# Pairing a helix with the strands of ribosomal protein eS27

A protein surface that mixes greasy side chains with exposed backbone poses two chemical problems at once. A binder has to cover the nonpolar groups, and it has to compensate the polar groups for any water it displaces. The site on small ribosomal subunit protein eS27 from Methanopyrus kandleri was such a surface, with phenylalanines and isoleucines set among polar strand and loop residues.

Target sequence: MDEKRFLKRFTESDLVPQPRSRFLRVECVDCGNEQIIFGNASTEVKCHICGRTLAKPTGGKAKILTKIKEVLE

Starting 79-residue minibinder: PPYNYSPEFREKNPELVRLGDIMIERYGKEAWMIHSAIHQMVQQMSPDEAAEIGIRLAEKLNPEMAREMRELYERIRNQ

The binder laid its third helix along the target's strands, with its fourth helix alongside. All structures and effects on binding described here were computed, reflecting a model's assessment of the interface, and none was measured. Each design was made from the baseline, meaning the best design up to that point, and compared with it. Replacements always refer to the binder, and target residues are labelled as such.

## Helix 3 and the target's strands

The first design combined Gln44Met with Arg77Lys. Gln44 had rested against target Phe38 and hydrogen-bonded to target Asn40 and Ser42, while Arg77 had no stable partner on the target. The pair was computed to be strongly unfavorable and was dropped. The binder could not be placed reliably, which left no contacts to explain the result.

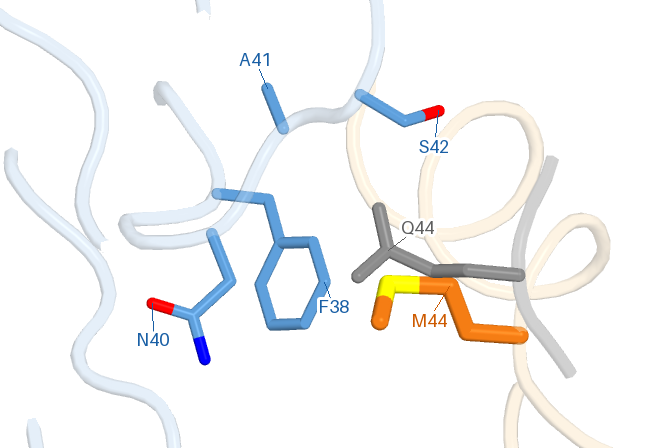
Gln44Met beside target Phe38, Asn40 and Ser42, with the old side chain gray, the new one orange and target residues blue. Throughout, dashed lines are the polar contacts of just the one model drawn; the description keeps to bonds found in a majority of the models.

The next design made the same two replacements along with Trp32Ser and His35Ala. Trp32 had lain against target Gln35 and His48, whereas His35 made no lasting contact. Predicted binding was much stronger, and all four entered the baseline. Ser32 hydrogen-bonded to target His48, the unchanged Ser36 now bonded to target Gln35, and Met44 covered target Phe38. Only the replacements at 32 and 35 separated this design from the previous one, so one or both made the difference. Removing the bulky indole may have let the helix settle against the strand.

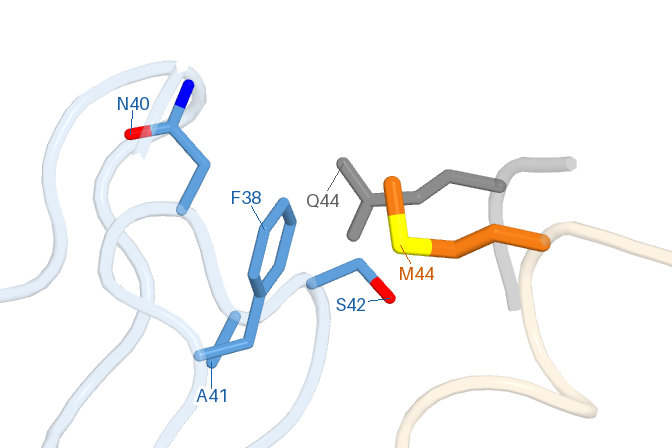
Gln44Met among target Phe38, Asn40, Ala41 and Ser42.

## The amino terminus and its neighbors

Pro1Met and Lys29Asn altered two marginal contacts, Pro1 with target His48 and Ile49, and Lys29 with target Glu34. A slight predicted gain followed, and both were kept. Met1 leaned on target Ile49, Asn29 grazed target Asn33 and Glu34, and Ser32 lost its hydrogen bond. A little extra nonpolar burial may have helped, though neither replacement was tested alone.

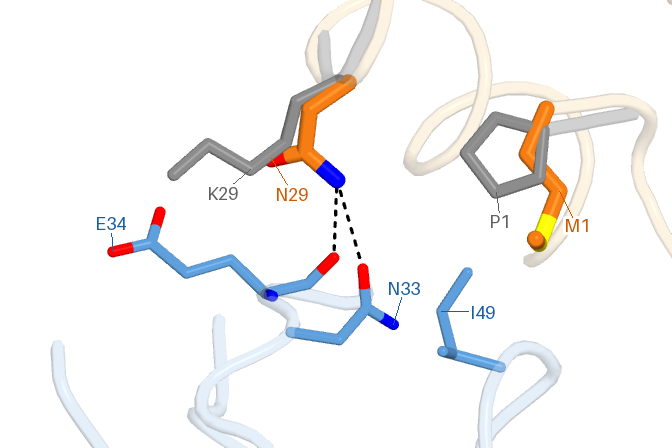
Pro1Met and Lys29Asn near target Asn33, Glu34 and Ile49, with the old binder overlaid on the new pose.

Asn4Pro changed a residue lying against target His48, and Asp21Asn changed one outside the interface. This design was a poorer predicted binder and was set aside. Pro4 still met target His48, but Met1 left target Ile49, perhaps because proline restricted the terminal loop.

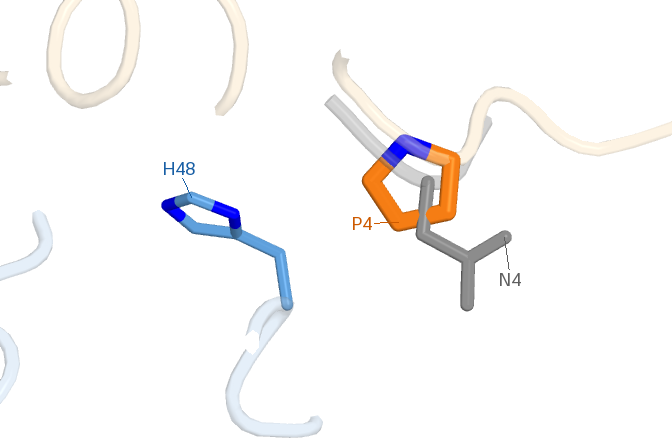
Asn4Pro next to target His48.

## The adjoining faces of helices 3 and 4

Tyr3Leu, Met33Pro, Ile53Val and Arg56Thr came together. Tyr3 had touched target His48, and Met33 had spanned target Arg25 and Glu34 through Ile36. Ile53 had met target Pro19 and Phe23, while Arg56 only skimmed the surface. The set was predicted to be severely damaging and was discarded. No dependable binding geometry emerged. Proline lacks the amide hydrogen a helix uses, making position 33 a plausible, unproven cause.

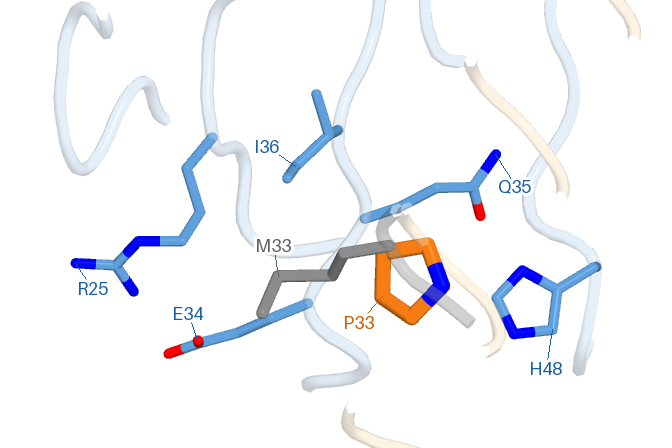
Met33Pro with target Arg25, Glu34, Gln35, Ile36 and His48.

Another design carried Met33Glu, Gln43Glu, Arg56Lys and Leu57Ile. Beyond the contacts of Met33 and Arg56 just described, Gln43 had touched target Thr43, and Leu57 target Phe23. The predicted loss was large, so the baseline stood. The model found no convincing complex. A carboxylate at 33 might have been costly to bury near target Glu34 and Ile36.

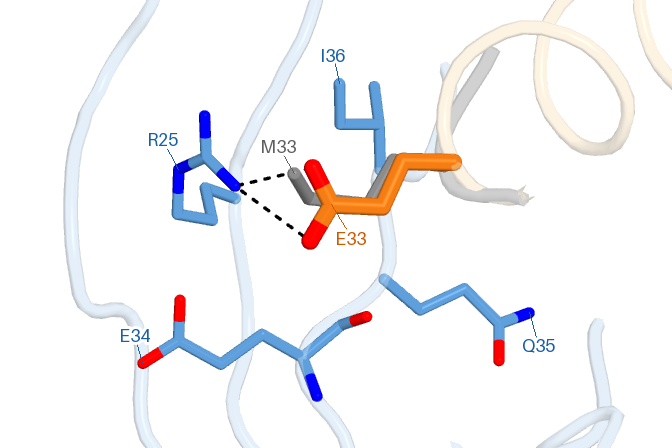
Met33Glu with target Arg25, Glu34, Gln35 and Ile36.

## The end of helix 3 and the phenylalanine patch

Met1Pro reversed an earlier replacement and was paired with Met45Ile. Met1 had lain on target Ile49, while Met45 scarcely reached target Pro17. The combination was computed to be favorable and became the baseline. Pro1 made only glancing contacts, but Ile45 settled against target Phe6, and Ile53 gained target Phe10. Engaging these aromatic rings on the target's helix probably outweighed the lost terminal contact.

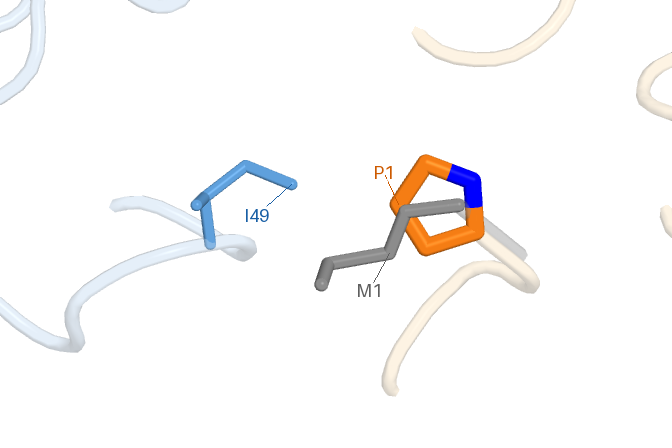
Met1Pro beside target Ile49.

Ile34Tyr and Met44Ile followed. Ile34 had brushed target Ile36, and Met44 had covered target Phe38 and Ser42. Predicted binding was far weaker, and neither was kept. Tyr34 reached target Ile36 and Ile44 met target Phe6 and Phe38, yet Ala37 lost target Phe23 and Ile53 lost target Phe10. Added bulk or branching may have disturbed the neighboring fit.

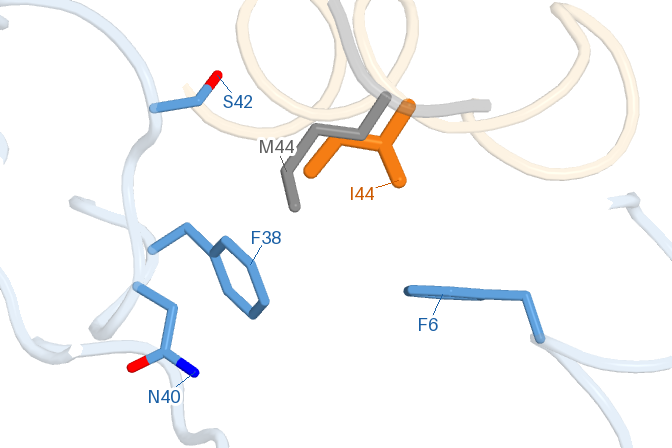
Met44Ile among target Phe6, Phe38, Asn40 and Ser42.

Asn29Lys, Met44Gln and Ile45Met restored starting residues, accompanied by Ala35Gln at a noncontacting position. Asn29 had by now hydrogen-bonded to target Asn33 and the target Glu34 backbone, while Met44 and Ile45 met the phenylalanines. The result was a predicted loss, leaving the baseline unchanged. Lys29 formed a salt bridge with target Glu34 and Gln44 still touched target Phe38, but the contacts from 45 to target Phe6 and from 53 to target Phe10 disappeared. The new polar interactions apparently did not compensate.

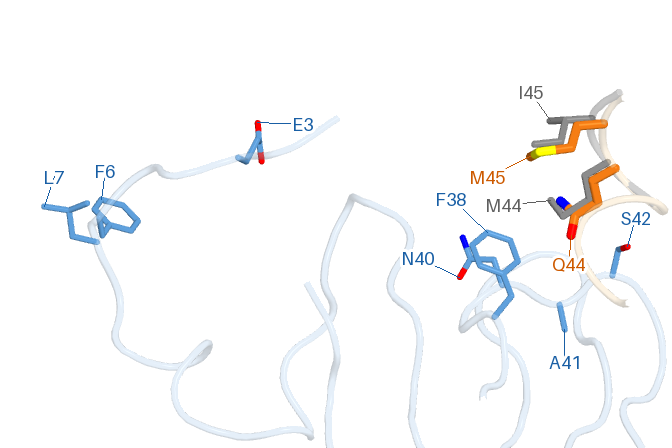
Met44Gln and Ile45Met with target Glu3, Phe6, Leu7, Phe38 and Ser42.

Leu16Ile, Ser36Thr, Met41Asn and Arg56Lys were tried jointly. Ser36 had hydrogen-bonded to target Gln35 and the target Ile36 backbone, and Met41 had bridged target Phe6, Phe23 and Phe38. The other two had no persistent contacts. This much poorer predicted binder was rejected. The binder shifted, Thr36 lacked the serine's hydrogen bonds, and Asn41 retained only target Phe38. A short polar amide was probably ill suited to that aromatic cluster.

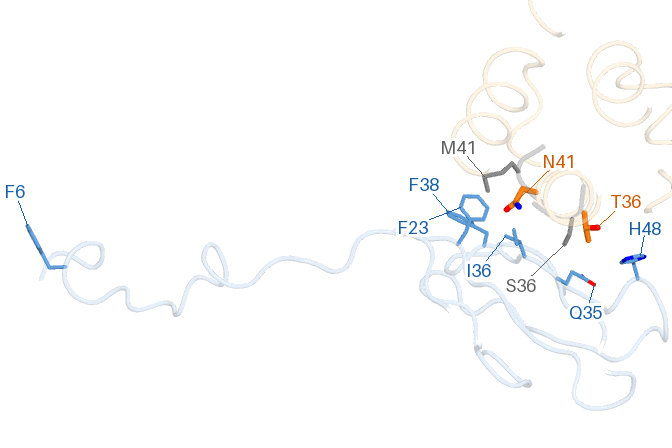
Met41Asn and Ser36Thr with target Phe6, Phe23, Gln35, Ile36 and Phe38.

Tyr3Ser and Met44Tyr changed residues that had touched target His48 and target Phe38, respectively. They were computed to be highly unfavorable and were not retained. Ser3 hardly reached its partner, whereas Tyr44 contacted target Phe6, Phe10 and Phe38 and bonded to target Ser42. However, Ser36 lost its hydrogen bonds and Ala37 left target Phe23. The large ring may have gained local contacts at the expense of the helix's middle.

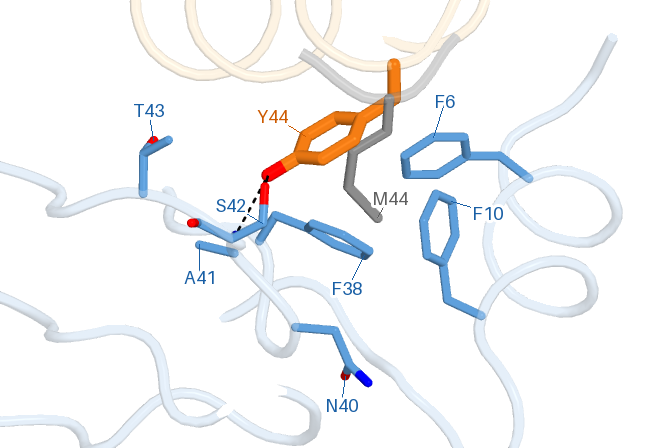
Met44Tyr among target Phe6, Phe10, Phe38 and Ser42.

Pro2Lys, Ser32Thr, Ser36Thr and Met44His altered two light contacts with target His48, the strand-bonding serine and the methionine on target Phe38. A large predicted loss ruled the set out. His44 kept the methionine's partners, but the binder moved, both threonines met target His48, and Gln40 lost its bond to the target Ile36 backbone. Both designs containing Thr36 had shifted, suggesting little room for an extra methyl group there.

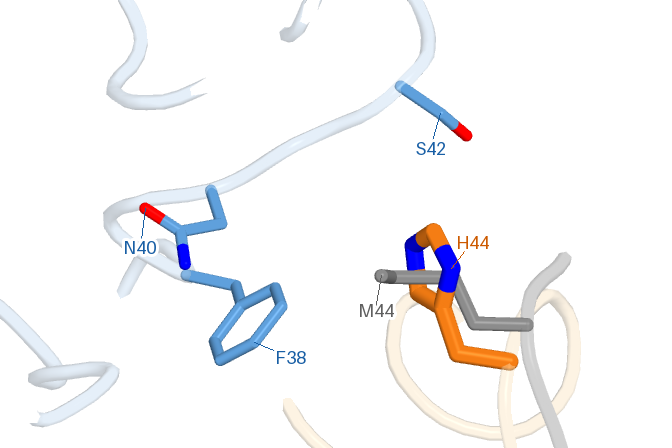
Met44His beside target Phe38, Asn40 and Ser42.

## The center of helix 3 and its flanks

Asn29Lys and Met41Gly replaced the amide bonded to target Asn33 and Glu34 and the methionine within the aromatic cluster. Predicted binding fell sharply, and the baseline was retained. The binder's placement became uncertain. Glycine could have both emptied the cluster and loosened the helix.

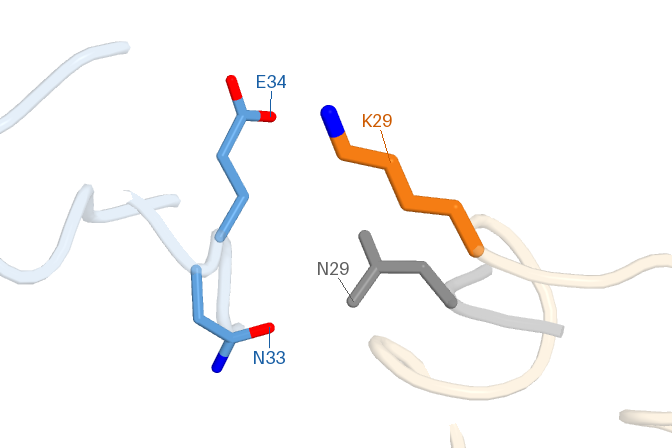
Asn29Lys near target Asn33 and Glu34.

Gln40Phe was coupled with Leu61Met. Gln40 had hydrogen-bonded to the backbone of target Ile36 and Phe38, while Leu61 just grazed target Ile36. The pair was predicted to be very damaging and was abandoned. No reliable complex was modelled. Glutamine can both donate and accept hydrogen bonds, so a phenyl ring would probably have left those backbone groups unsatisfied.

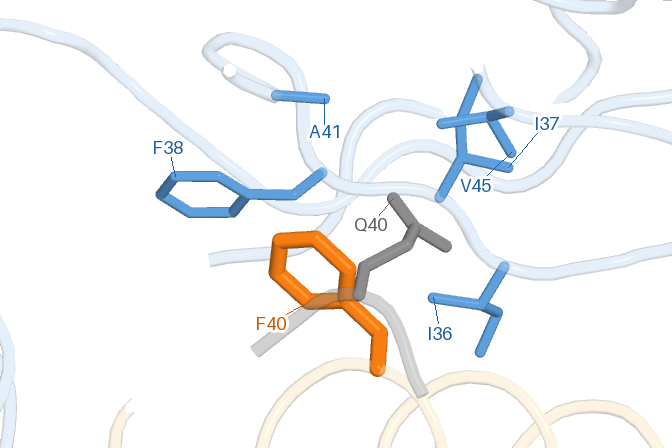
Gln40Phe with target Ile36, Ile37, Phe38 and Val45.

Pro2Leu, Met41Ile, Gln43Tyr and Met44Tyr changed both methionines on the phenylalanine patch, plus faint contacts from Pro2 to target His48 and from Gln43 to target Ser42 and Thr43. The design was a far poorer predicted binder and went no further. Tyr43 met target Thr43 and Tyr44 reached target Phe6, but Ile41 lost that ring and Ser36 parted from target Gln35. Once more, bulk near the helix's end may have unsettled its center.

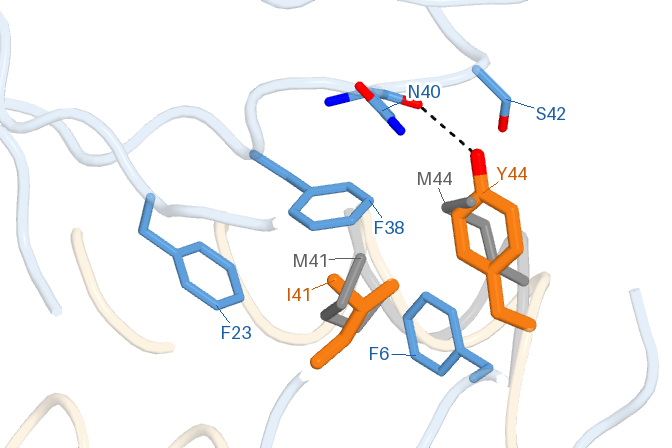
Met44Tyr and Met41Ile among target Phe6, Phe23, Phe38, Asn40 and Ser42.

Pro2Asn and Ser36Leu replaced the proline near target His48 and the serine bonded to target Gln35 and Ile36. The computed effect was strongly unfavorable, and both were discarded. The model could not dock the binder with confidence. Leucine has no hydroxyl and was probably too large for this close approach.

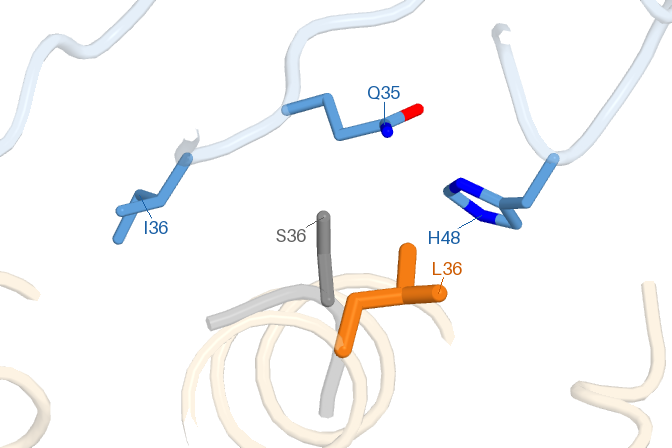
Ser36Leu beside target Gln35, Ile36 and His48.

Ala35Thr and Met44Gln changed a noncontacting alanine and the methionine on target Phe38 and Ser42. Predicted binding was much weaker, so neither was adopted. Gln44 bonded to the target Asn40 backbone but left target Phe38, and Ala37, Ile53 and Lys60 also lost contacts. Reduced nonpolar burial or threonine's low preference for helices could have been responsible.

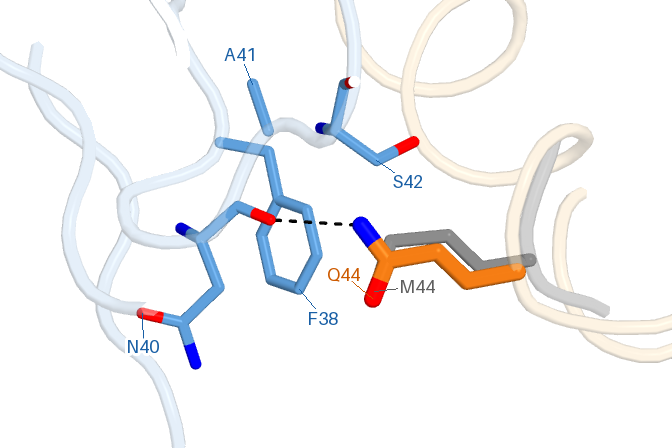
Met44Gln with target Phe38, Asn40, Ala41 and Ser42.

Gln40Phe was also combined with Glu49Tyr, Arg56Ser and Leu57Tyr. Gln40 had bonded to the target's backbone, Glu49 had brushed target Glu3 and Leu7, Arg56 had no regular partner, and Leu57 had touched target Phe23 and Leu72. The predicted loss was large, and the set was dropped. As with the earlier Phe40 design, no trustworthy arrangement emerged, consistent with a need for the glutamine's hydrogen bonds.

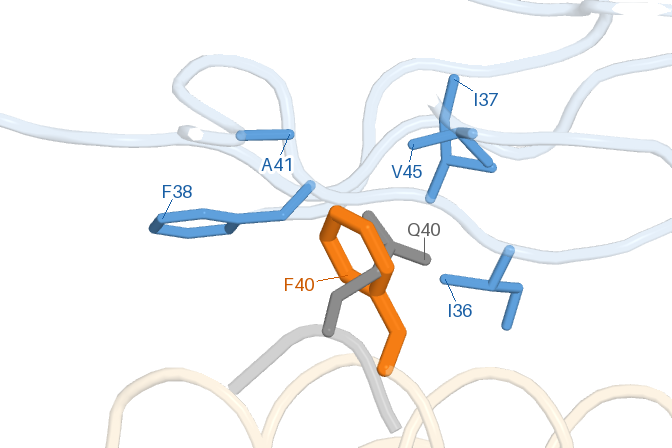
Gln40Phe among target Ile36, Ile37, Phe38, Ala41 and Val45.

## The whole interface

The best design overall was the baseline established by Met1Pro and Met45Ile. It was a far better predicted binder than the start, with a confidently modelled interface, and carried Lys29Asn, Trp32Ser, His35Ala, Gln44Met, Met45Ile and Arg77Lys.

Final sequence: PPYNYSPEFREKNPELVRLGDIMIERYGNEASMIASAIHQMVQMISPDEAAEIGIRLAEKLNPEMAREMRELYERIKNQ

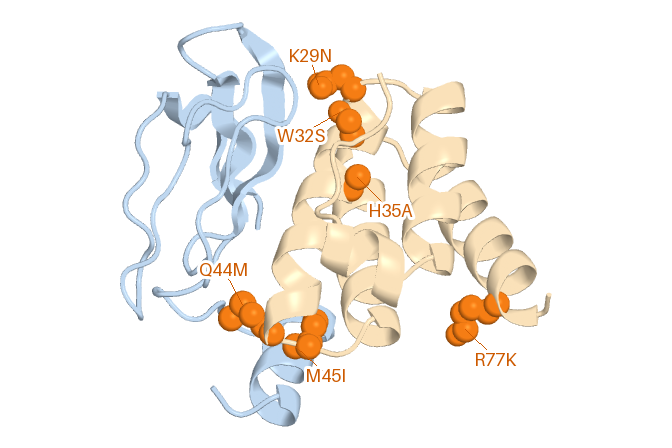
The final complex, with the target pale blue, the binder pale orange and side chains differing from the start shown as orange spheres.

Because replacements always came in groups, preferences at single positions remained inferences. Along the target's strand, the predictions favored a closely seated helix with well-placed polar groups: Gln40 and the small Ser36 for backbone hydrogen bonds, and Asn29 near target Asn33. They also favored small residues at 32 and 35, with flexible Met33 lying across the strand.

Over the target's phenylalanines, the predictions favored nonpolar, nonaromatic side chains: compact Ala37, adaptable Met41 and Met44, and Ile45, Ile53 and Leu57. At the edges, Tyr3 and Asn4 met target His48, and Lys60 met target Glu73.

The predictions disfavored designs with proline or glutamate at 33, larger residues at 36, phenylalanine at 40, shorter residues at 41, or rings and branching at 44. Extra contacts at the periphery brought no predicted advantage when the center of helix 3 lost its fit against the target.